# Side-chain swaps in an antibody Fv against a P-II family nitrogen regulator

Target, a P-II family nitrogen regulator from an Acholeplasmataceae bacterium: MKAVVIVLNDLNYLDEVLEAFVRLGVEGATILDSYGMGKALRDSKSLNYLMKGSIERSIPKETESSKTIFSIVPDNEKADFLIKTIESILYRSESKLVGFLFSLPVSSINPIIKK

Starting Fv: VH: QVQLVQSGAEVKKPGSSVKVSCKASGYTFTSYFMHWVRQAPGQGLEWIGYIKPSNGGTEYNQKFKDKATITADESTNTAYMELSSLRSEDTAVYYCARSGGPFAYWGQGTLVTVSS VL: DIQMTQSPSTLSASVGDRVTITCSASSSIVLLHWYQQKPGKAPKLLIYTISNLLSGVPARFSGSGSGTEFTLTISSLQPDDFATYYCHQTKSTPLTFGQGTKVEVK

A model of the two together, with the target as the first chain:
Amino acid sequence: MKAVVIVLNDLNYLDEVLEAFVRLGVEGATILDSYGMGKALRDSKSLNYLMKGSIERSIPKETESSKTIFSIVPDNEKADFLIKTIESILYRSESKLVGFLFSLPVSSINPIIKK
Amino acid sequence: QVQLVQSGAEVKKPGSSVKVSCKASGYTFTSYFMHWVRQAPGQGLEWIGYIKPSNGGTEYNQKFKDKATITADESTNTAYMELSSLRSEDTAVYYCARSGGPFAYWGQGTLVTVSS
Amino acid sequence: DIQMTQSPSTLSASVGDRVTITCSASSSIVLLHWYQQKPGKAPKLLIYTISNLLSGVPARFSGSGSGTEFTLTISSLQPDDFATYYCHQTKSTPLTFGQGTKVEVK
């Protein structure tokens, strides 16, 4: 049982990523608005001094507006197909930093469902 | 070890019906859609439709919506496809296939022969 | 409906040849898979989502392409590779297959 997590920076691919979830039979995912540390530093009055010179060049602008998508996939084989499929979709991007994905082992899932 | 074992070959007369079974083992039956694919003699592969075993939801190729009825029995981990009003053109090998995207596992096929 | 067209329909080749089979989709897709089928047997998945080689499939098989044009390549044909090959799209129902490419002994 794995949690599959995608940090997506190239939002042109969001719909195609979600379509892949549906087609692989992963019927639910959570989508969070997210942003990279670079945005947090640039927007901070107390910390924006850290975004000067070579440090600014090392923190990509592509992470300033992103989505974090995750789903719990009970079957490891389905999770592996999903991961490889998402990689294949995102490798088509011309962006320097498209995003990244990872998986985590999940010990239990407790759905809270009323009749 | 994932296995899909289909029912044996059938010989049917025109106008009758047939129900092909596909028994799944080695995985959680409700976690994957079950698809049906047909192959007429010497021909290519045609997708018929699928079922979601978790809730019985189906989707059909429009070509087969009045020909095929796909069902599943979660208690026996078995999917079924019934073909009605059989005609000679329905003579084919019928496969079940488990999908988690690609069709990674296939049944052995069931030959259905329709002849007078 | 997304039509899948394979080329060639039949290909004669010798052991050791580089074999290329093409598949054209009527609209842009990513969920494109390749299967091998031998007579009397069920199809066998080789490659899923354009280029991902299924575990246990020999490394001489590869897939590539984007948009509407895709290829399956066998770098050095082996005797076990004489078979019919199908492309398959799972983006949109009906989930259509190409018509097949039979690779046969020259």

The site was largely helical, with adjoining loops. Target Phe81 lay against heavy Pro102, heavy Ala104, light Tyr48 and light Leu54, while target Glu19, Glu27 and Glu77 formed salt bridges with light Lys91, heavy Lys52 and heavy Arg98, respectively.

Antibody residues are labelled heavy or light and numbered sequentially along each chain. Each mutant was compared with the parent, meaning the best design up to that point. All structures and binding effects were model predictions, and experiments might show otherwise.

## 1. Heavy 31 and 52, light 93

Swapping heavy serine 31 to glutamate, heavy lysine 52 to asparagine and light threonine 93 to tyrosine was predicted to weaken binding greatly. The mutant could not be placed reliably on the target. Removing the charge paired with target Glu27 was one plausible cause, though the swaps were not separated.

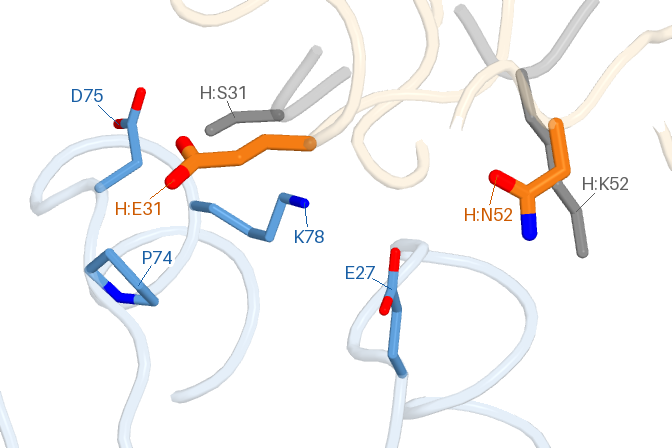
Heavy serine 31 to glutamate and lysine 52 to asparagine, with old side chains gray, new ones orange, and target Glu27 and Lys78 blue. Dashes in these pictures mark polar contacts in a single prediction; the description keeps to bonds found in a majority of the models.

## 2. Heavy 33, light 48 and 91

Heavy phenylalanine 33 to methionine, light tyrosine 48 to threonine and light lysine 91 to glycine were together predicted to be highly deleterious. No dependable complex emerged. The swaps removed rings that had rested on target Gly25, Phe81 and Lys84, along with the partner of target Glu19, perhaps too much support to lose at once.

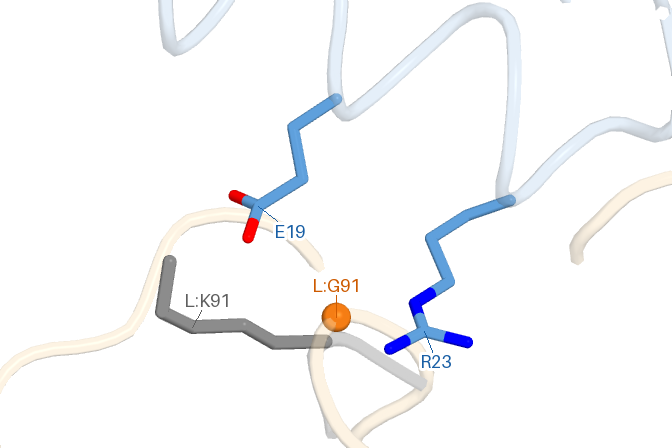
Light lysine 91 to glycine, overlaid on the parent's pose beside target Glu19 and Arg23.

## 3. Heavy 101, light 90 and 91

Combining heavy glycine 101 to leucine, light threonine 90 to valine and light lysine 91 to histidine was predicted to impair binding severely. The binding geometry was uncertain. All three positions had bordered target Arg23, so crowding was possible, and a mostly uncharged histidine would probably not sustain the salt bridge to target Glu19.

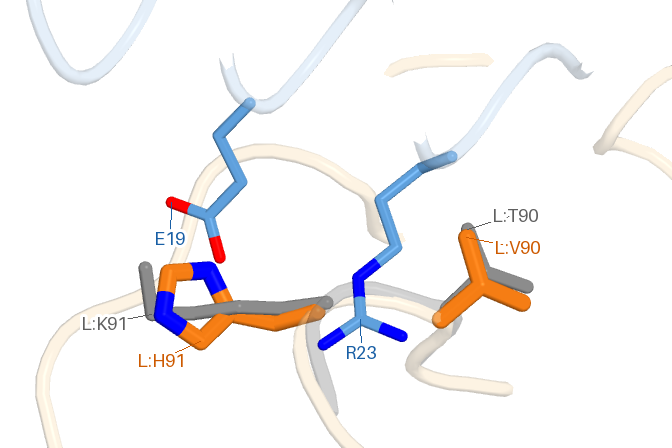
Light lysine 91 to histidine and threonine 90 to valine near target Glu19 and Arg23.

## 4. Light 92

Light serine 92 to isoleucine was predicted to be neutral, and the parent was retained. Both residues only grazed target Arg23, which apparently left the added hydrophobic surface little to cover.

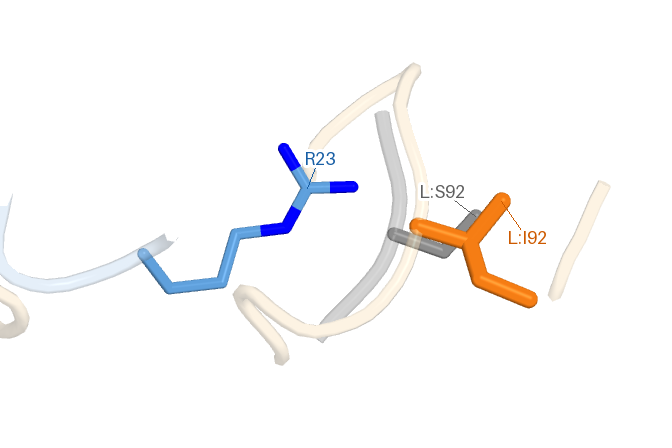
Light serine 92 to isoleucine beside target Arg23.

## 5. Heavy 100

Heavy glycine 100 to alanine was predicted to strengthen binding, and this mutant became the parent. Glycine had brushed target Leu24 and Phe81; alanine also just reached target Lys78, and heavy Ser31 settled against target Pro74. The methyl group may have filled a small gap or steadied the loop.

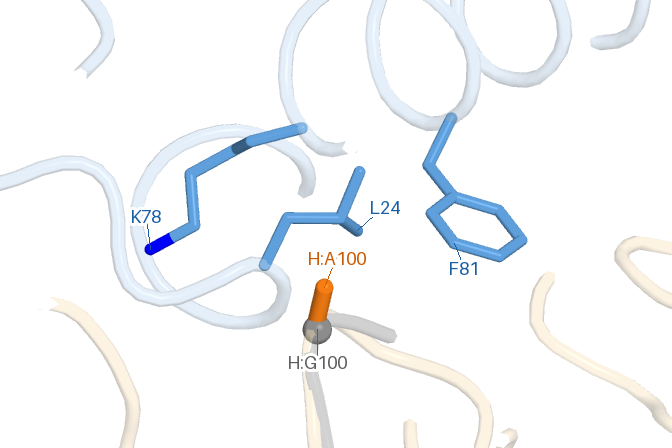
Heavy glycine 100 to alanine among target Leu24, Lys78 and Phe81.

## 6. Light 52

Changing light asparagine 52 to serine was predicted to impair binding. A hydrogen bond to target Ser88 gave way to a faint contact with target Lys84, and heavy Ala104 lost its packing against target Phe81. Serine was probably too short to engage this helix well.

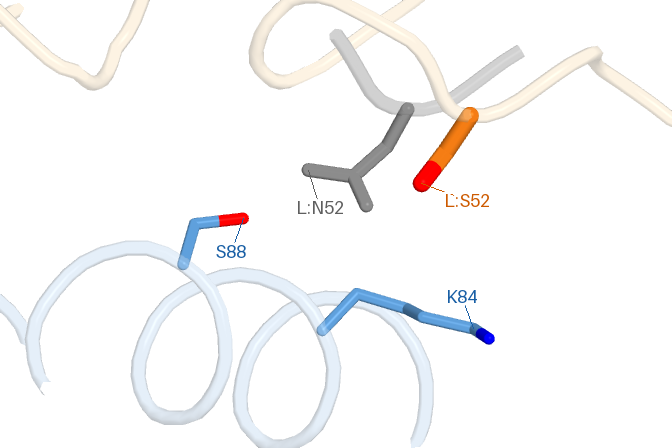
Light asparagine 52 to serine near target Lys84 and Ser88.

## 7. Heavy 100 and 101, light 48

A mutant carrying heavy alanine 100 to tryptophan, heavy glycine 101 to tyrosine and light tyrosine 48 to aspartate was predicted to weaken binding sharply. Its position on the target was unresolved. Two large rings may not have fitted near target Leu24, while aspartate offered little to replace the aromatic contact with target Phe81.

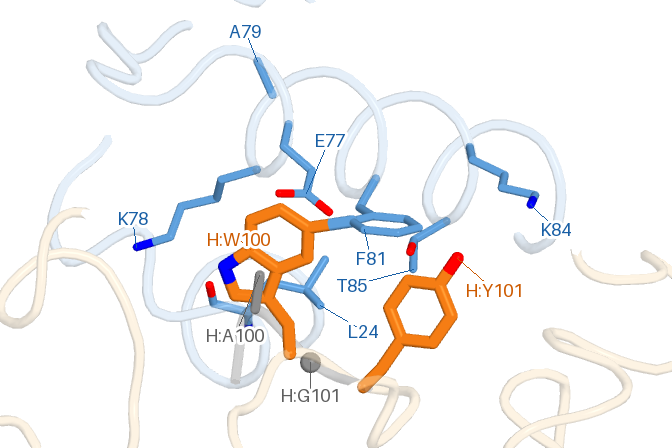
Heavy alanine 100 to tryptophan and glycine 101 to tyrosine near target Leu24, Lys78 and Phe81.

## 8. Light 30, 50 and 91

Light valine 30 to serine, isoleucine 50 to threonine and lysine 91 to arginine were jointly predicted to be strongly deleterious. Light Ser30 traded packing against target Ile89 for a hydrogen bond to target Glu16, and heavy Ser31 left target Pro74. Light Arg91 preserved lysine's contacts, and light position 50 made no lasting contact either way. These modest changes did not readily explain so large an effect.

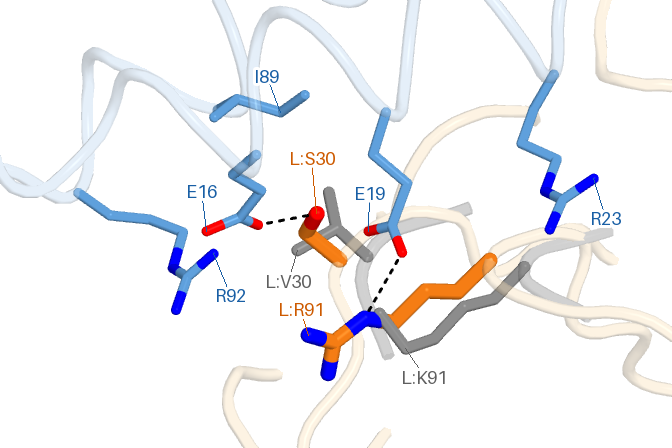
Light lysine 91 to arginine and valine 30 to serine with target Glu16, Glu19, Arg23, Ile89 and Arg92.

## 9. Light 48

The swap of light tyrosine 48 to histidine was predicted to weaken binding. Histidine still lay against target Phe81 and Lys84, while heavy Ala100 gained packing with target Lys78 and heavy Ser31 lost it with target Pro74. The smaller, more polar ring may have covered the target's phenylalanine less well.

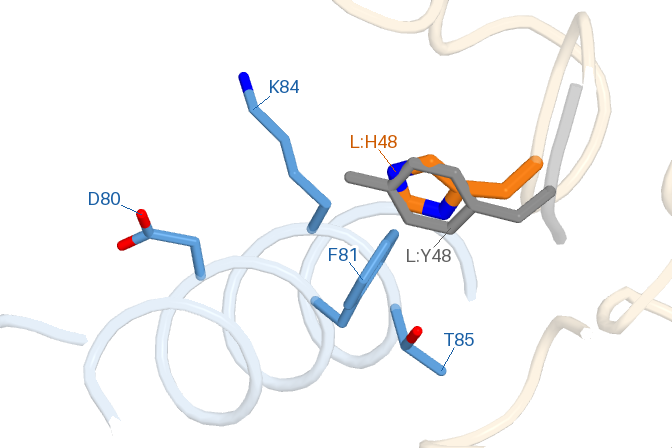
Light tyrosine 48 to histidine beside target Phe81 and Lys84.

## 10. Heavy 100

Heavy alanine 100 to threonine was predicted to be deleterious. Threonine pressed more closely on target Lys78 and Phe81, but heavy Ser31 lost its contact with target Pro74, as did heavy Ala104 with target Phe81. A branched side chain seemed to gain its own contacts at its neighbours' expense.

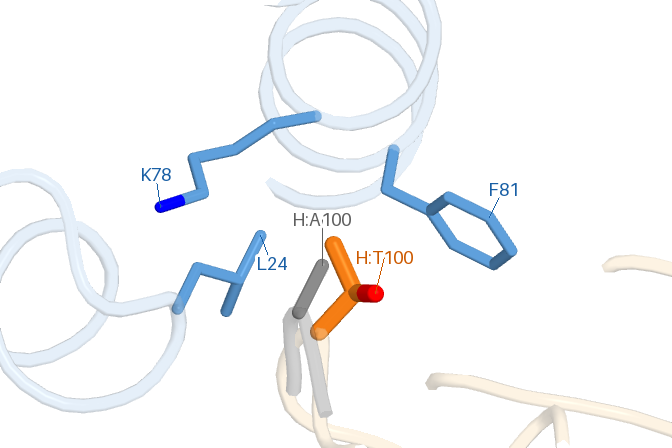
Heavy alanine 100 to threonine among target Leu24, Lys78 and Phe81.

## 11. Heavy 33, light 31 and 54

Together, heavy phenylalanine 33 to tyrosine, light leucine 31 to glutamate and light leucine 54 to tyrosine were predicted to improve binding, and all were carried forward. Heavy Tyr33 stayed against target Gly25 and added hydrogen bonds to target Glu27 and the backbone of target Val22. Light Glu31 formed a salt bridge with target Arg23, where leucine had offered only packing, and also met target Thr85. Light Tyr54 kept the contact with target Phe81 while hydrogen bonding to target Glu77.

Nearby contacts shifted, and light Thr49 lost its hydrogen bond to target Thr85. Each swap supplied a polar group suited to its surroundings, but none could be credited alone.

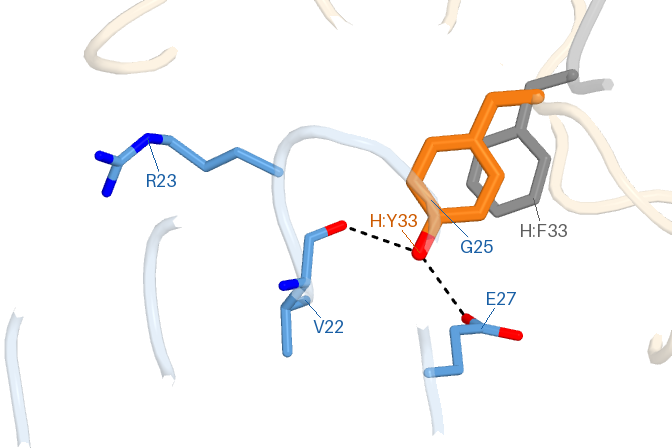
Heavy phenylalanine 33 to tyrosine with target Val22, Gly25 and Glu27.

## 12. Heavy 31

Heavy serine 31 to aspartate was predicted to leave binding essentially unchanged and was not kept. Aspartate added packing against target Pro74 and preserved the hydrogen bond to target Lys78. That bond used the antibody's backbone, which may explain the tolerance.

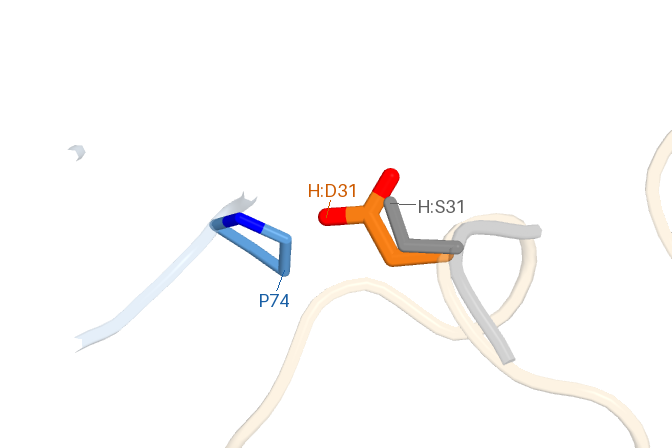
Heavy serine 31 to aspartate beside target Pro74.

## 13. Light 30, 48 and 49

The combination of light valine 30 to serine, tyrosine 48 to phenylalanine and threonine 49 to valine was predicted to be beneficial and became the parent. Light Ser30 gained a hydrogen bond from its backbone to target Ser88, plus packing against target Ile89. Light Phe48 gave up the parent's hydrogen bond to target Asp80 but still covered target Phe81 and Lys84. Light Val49 lay against target Thr85 as well as Lys84.

Removing two hydroxyls may have lowered the cost of burying this surface. The same serine swap had appeared in mutant 8, so either its effect depended on context or its companions decided the outcomes.

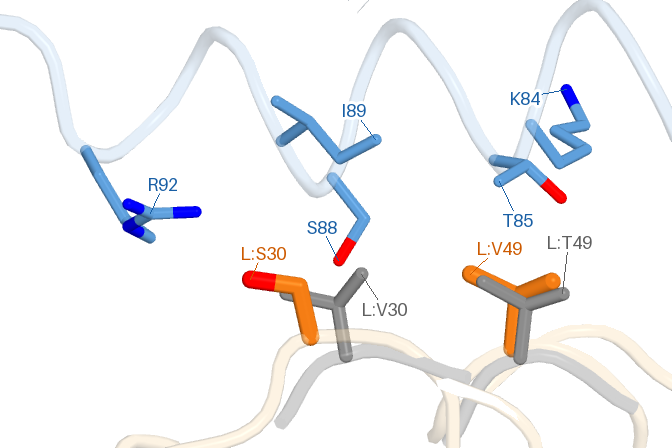
Light valine 30 to serine and threonine 49 to valine along target Lys84, Thr85, Ser88 and Ile89.

## 14. Heavy 100, light 30 and 31

Heavy alanine 100 to isoleucine, light serine 30 to methionine and light glutamate 31 to valine were predicted to impair binding greatly as a set. Light Met30 added contact with target Arg92, but light Val31 forfeited the salt bridge to target Arg23. Heavy Ile100 met target Glu77 and Phe81 instead of Lys78, while heavy Tyr32 and Ala104 lost packing. The missing charge and a branched residue, as in mutant 10, probably both contributed.

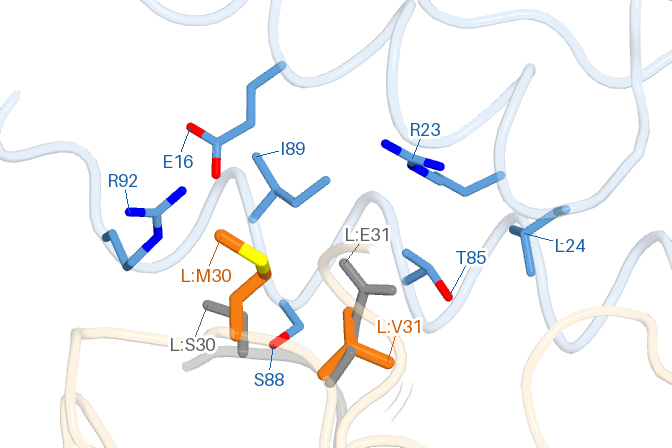
Light serine 30 to methionine and glutamate 31 to valine near target Arg23, Thr85, Ser88 and Arg92.

## 15. Heavy 105, light 30 and 48

Swapping heavy tyrosine 105 to phenylalanine, light serine 30 to leucine and light phenylalanine 48 to leucine was predicted to weaken binding drastically. The modelled complex was too uncertain to interpret. Possible causes included losing the hydroxyl directed at target Glu77 and the ring against target Phe81.

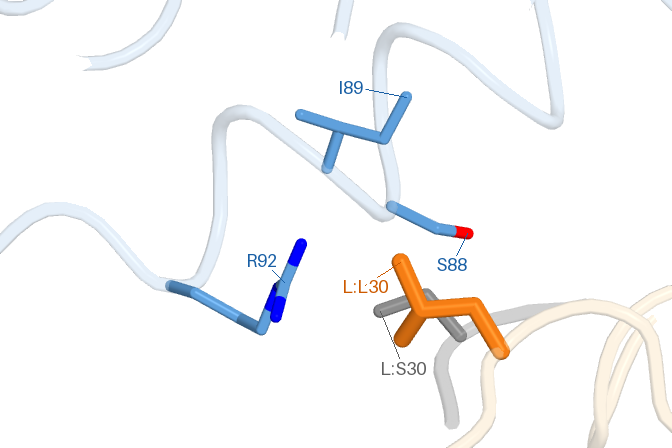
Light serine 30 to leucine near target Ser88, Ile89 and Arg92.

## 16. Heavy 32, 54 and 101

In combination, heavy tyrosine 32 to glutamate, serine 54 to histidine and glycine 101 to histidine were predicted to be deleterious. Heavy Glu32 formed a salt bridge with target Lys78 but put a negative charge beside target Asp75, tyrosine's former hydrogen-bond partner. Heavy His54 hydrogen bonded to target Glu27, and heavy His101 leaned on target Arg23 and Leu24. Repulsion, with the lost packing of heavy Ala100 against target Lys78, may have outweighed these gains.

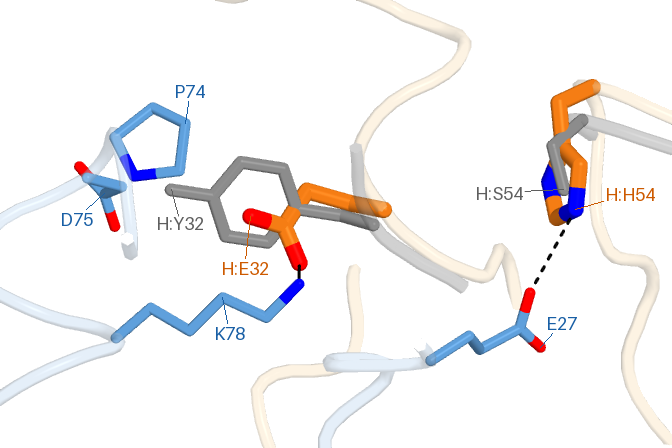
Heavy tyrosine 32 to glutamate and serine 54 to histidine with target Glu27, Asp75 and Lys78.

## 17. Heavy 31 and 105, light 30

Introducing heavy serine 31 to proline, heavy tyrosine 105 to histidine and light serine 30 to arginine was predicted to impair binding. Heavy Pro31 kept the backbone hydrogen bond to target Lys78. Heavy His105 still hydrogen bonded to target Glu77 but no longer lay against it. Light Arg30 brought a positive charge close to target Arg92, a likely penalty.

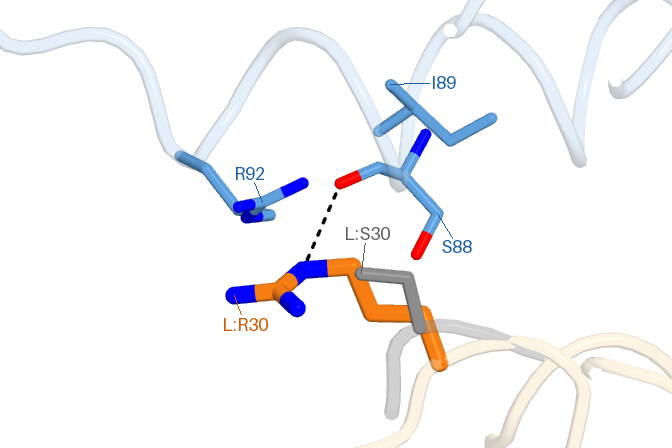
Light serine 30 to arginine near target Ser88, Ile89 and Arg92.

## The resulting design and the target's preferences

Mutant 13 was the best design overall, and its accumulated swaps were predicted to strengthen binding greatly over the start. It carried heavy Tyr33 and Ala100 with light Ser30, Glu31, Phe48, Val49 and Tyr54, and its interface was modelled with confidence.

Final Fv: VH: QVQLVQSGAEVKKPGSSVKVSCKASGYTFTSYYMHWVRQAPGQGLEWIGYIKPSNGGTEYNQKFKDKATITADESTNTAYMELSSLRSEDTAVYYCARSAGPFAYWGQGTLVTVSS VL: DIQMTQSPSTLSASVGDRVTITCSASSSISELHWYQQKPGKAPKLLIFVISNLYSGVPARFSGSGSGTEFTLTISSLQPDDFATYYCHQTKSTPLTFGQGTKVEVK

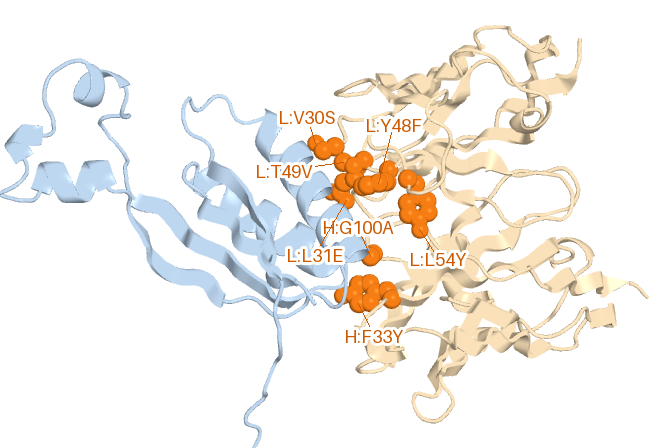
The whole final complex, with the target pale blue, the antibody pale orange and side chains that differ from the start as orange spheres.

The predictions favored a hydrophobic enclosure for target Phe81, built from heavy Pro102 and Ala104 and aromatic rings at light 48 and 54, with light Val49 alongside. Around it they favored matched polar partners: light Glu31 for target Arg23, heavy Tyr33 for target Glu27, heavy Tyr32 for target Asp75, and heavy Arg98, heavy Tyr105 and light Tyr54 for target Glu77. Most of these preferences rested on modelled contacts or grouped swaps. Single swaps supported alanine over glycine or threonine at heavy 100, asparagine over serine at light 52, and tyrosine over histidine at light 48, while heavy 31 and light 92 each tolerated a change.

The predictions disfavored mutants with branched or bulky residues at heavy 100 and 101, no ring at light 48, a replacement for light Lys91, or like charges beside target Asp75 and Arg92. Overall, they favored side chains that complemented the target's local chemistry while leaving the packing around its Phe81 intact.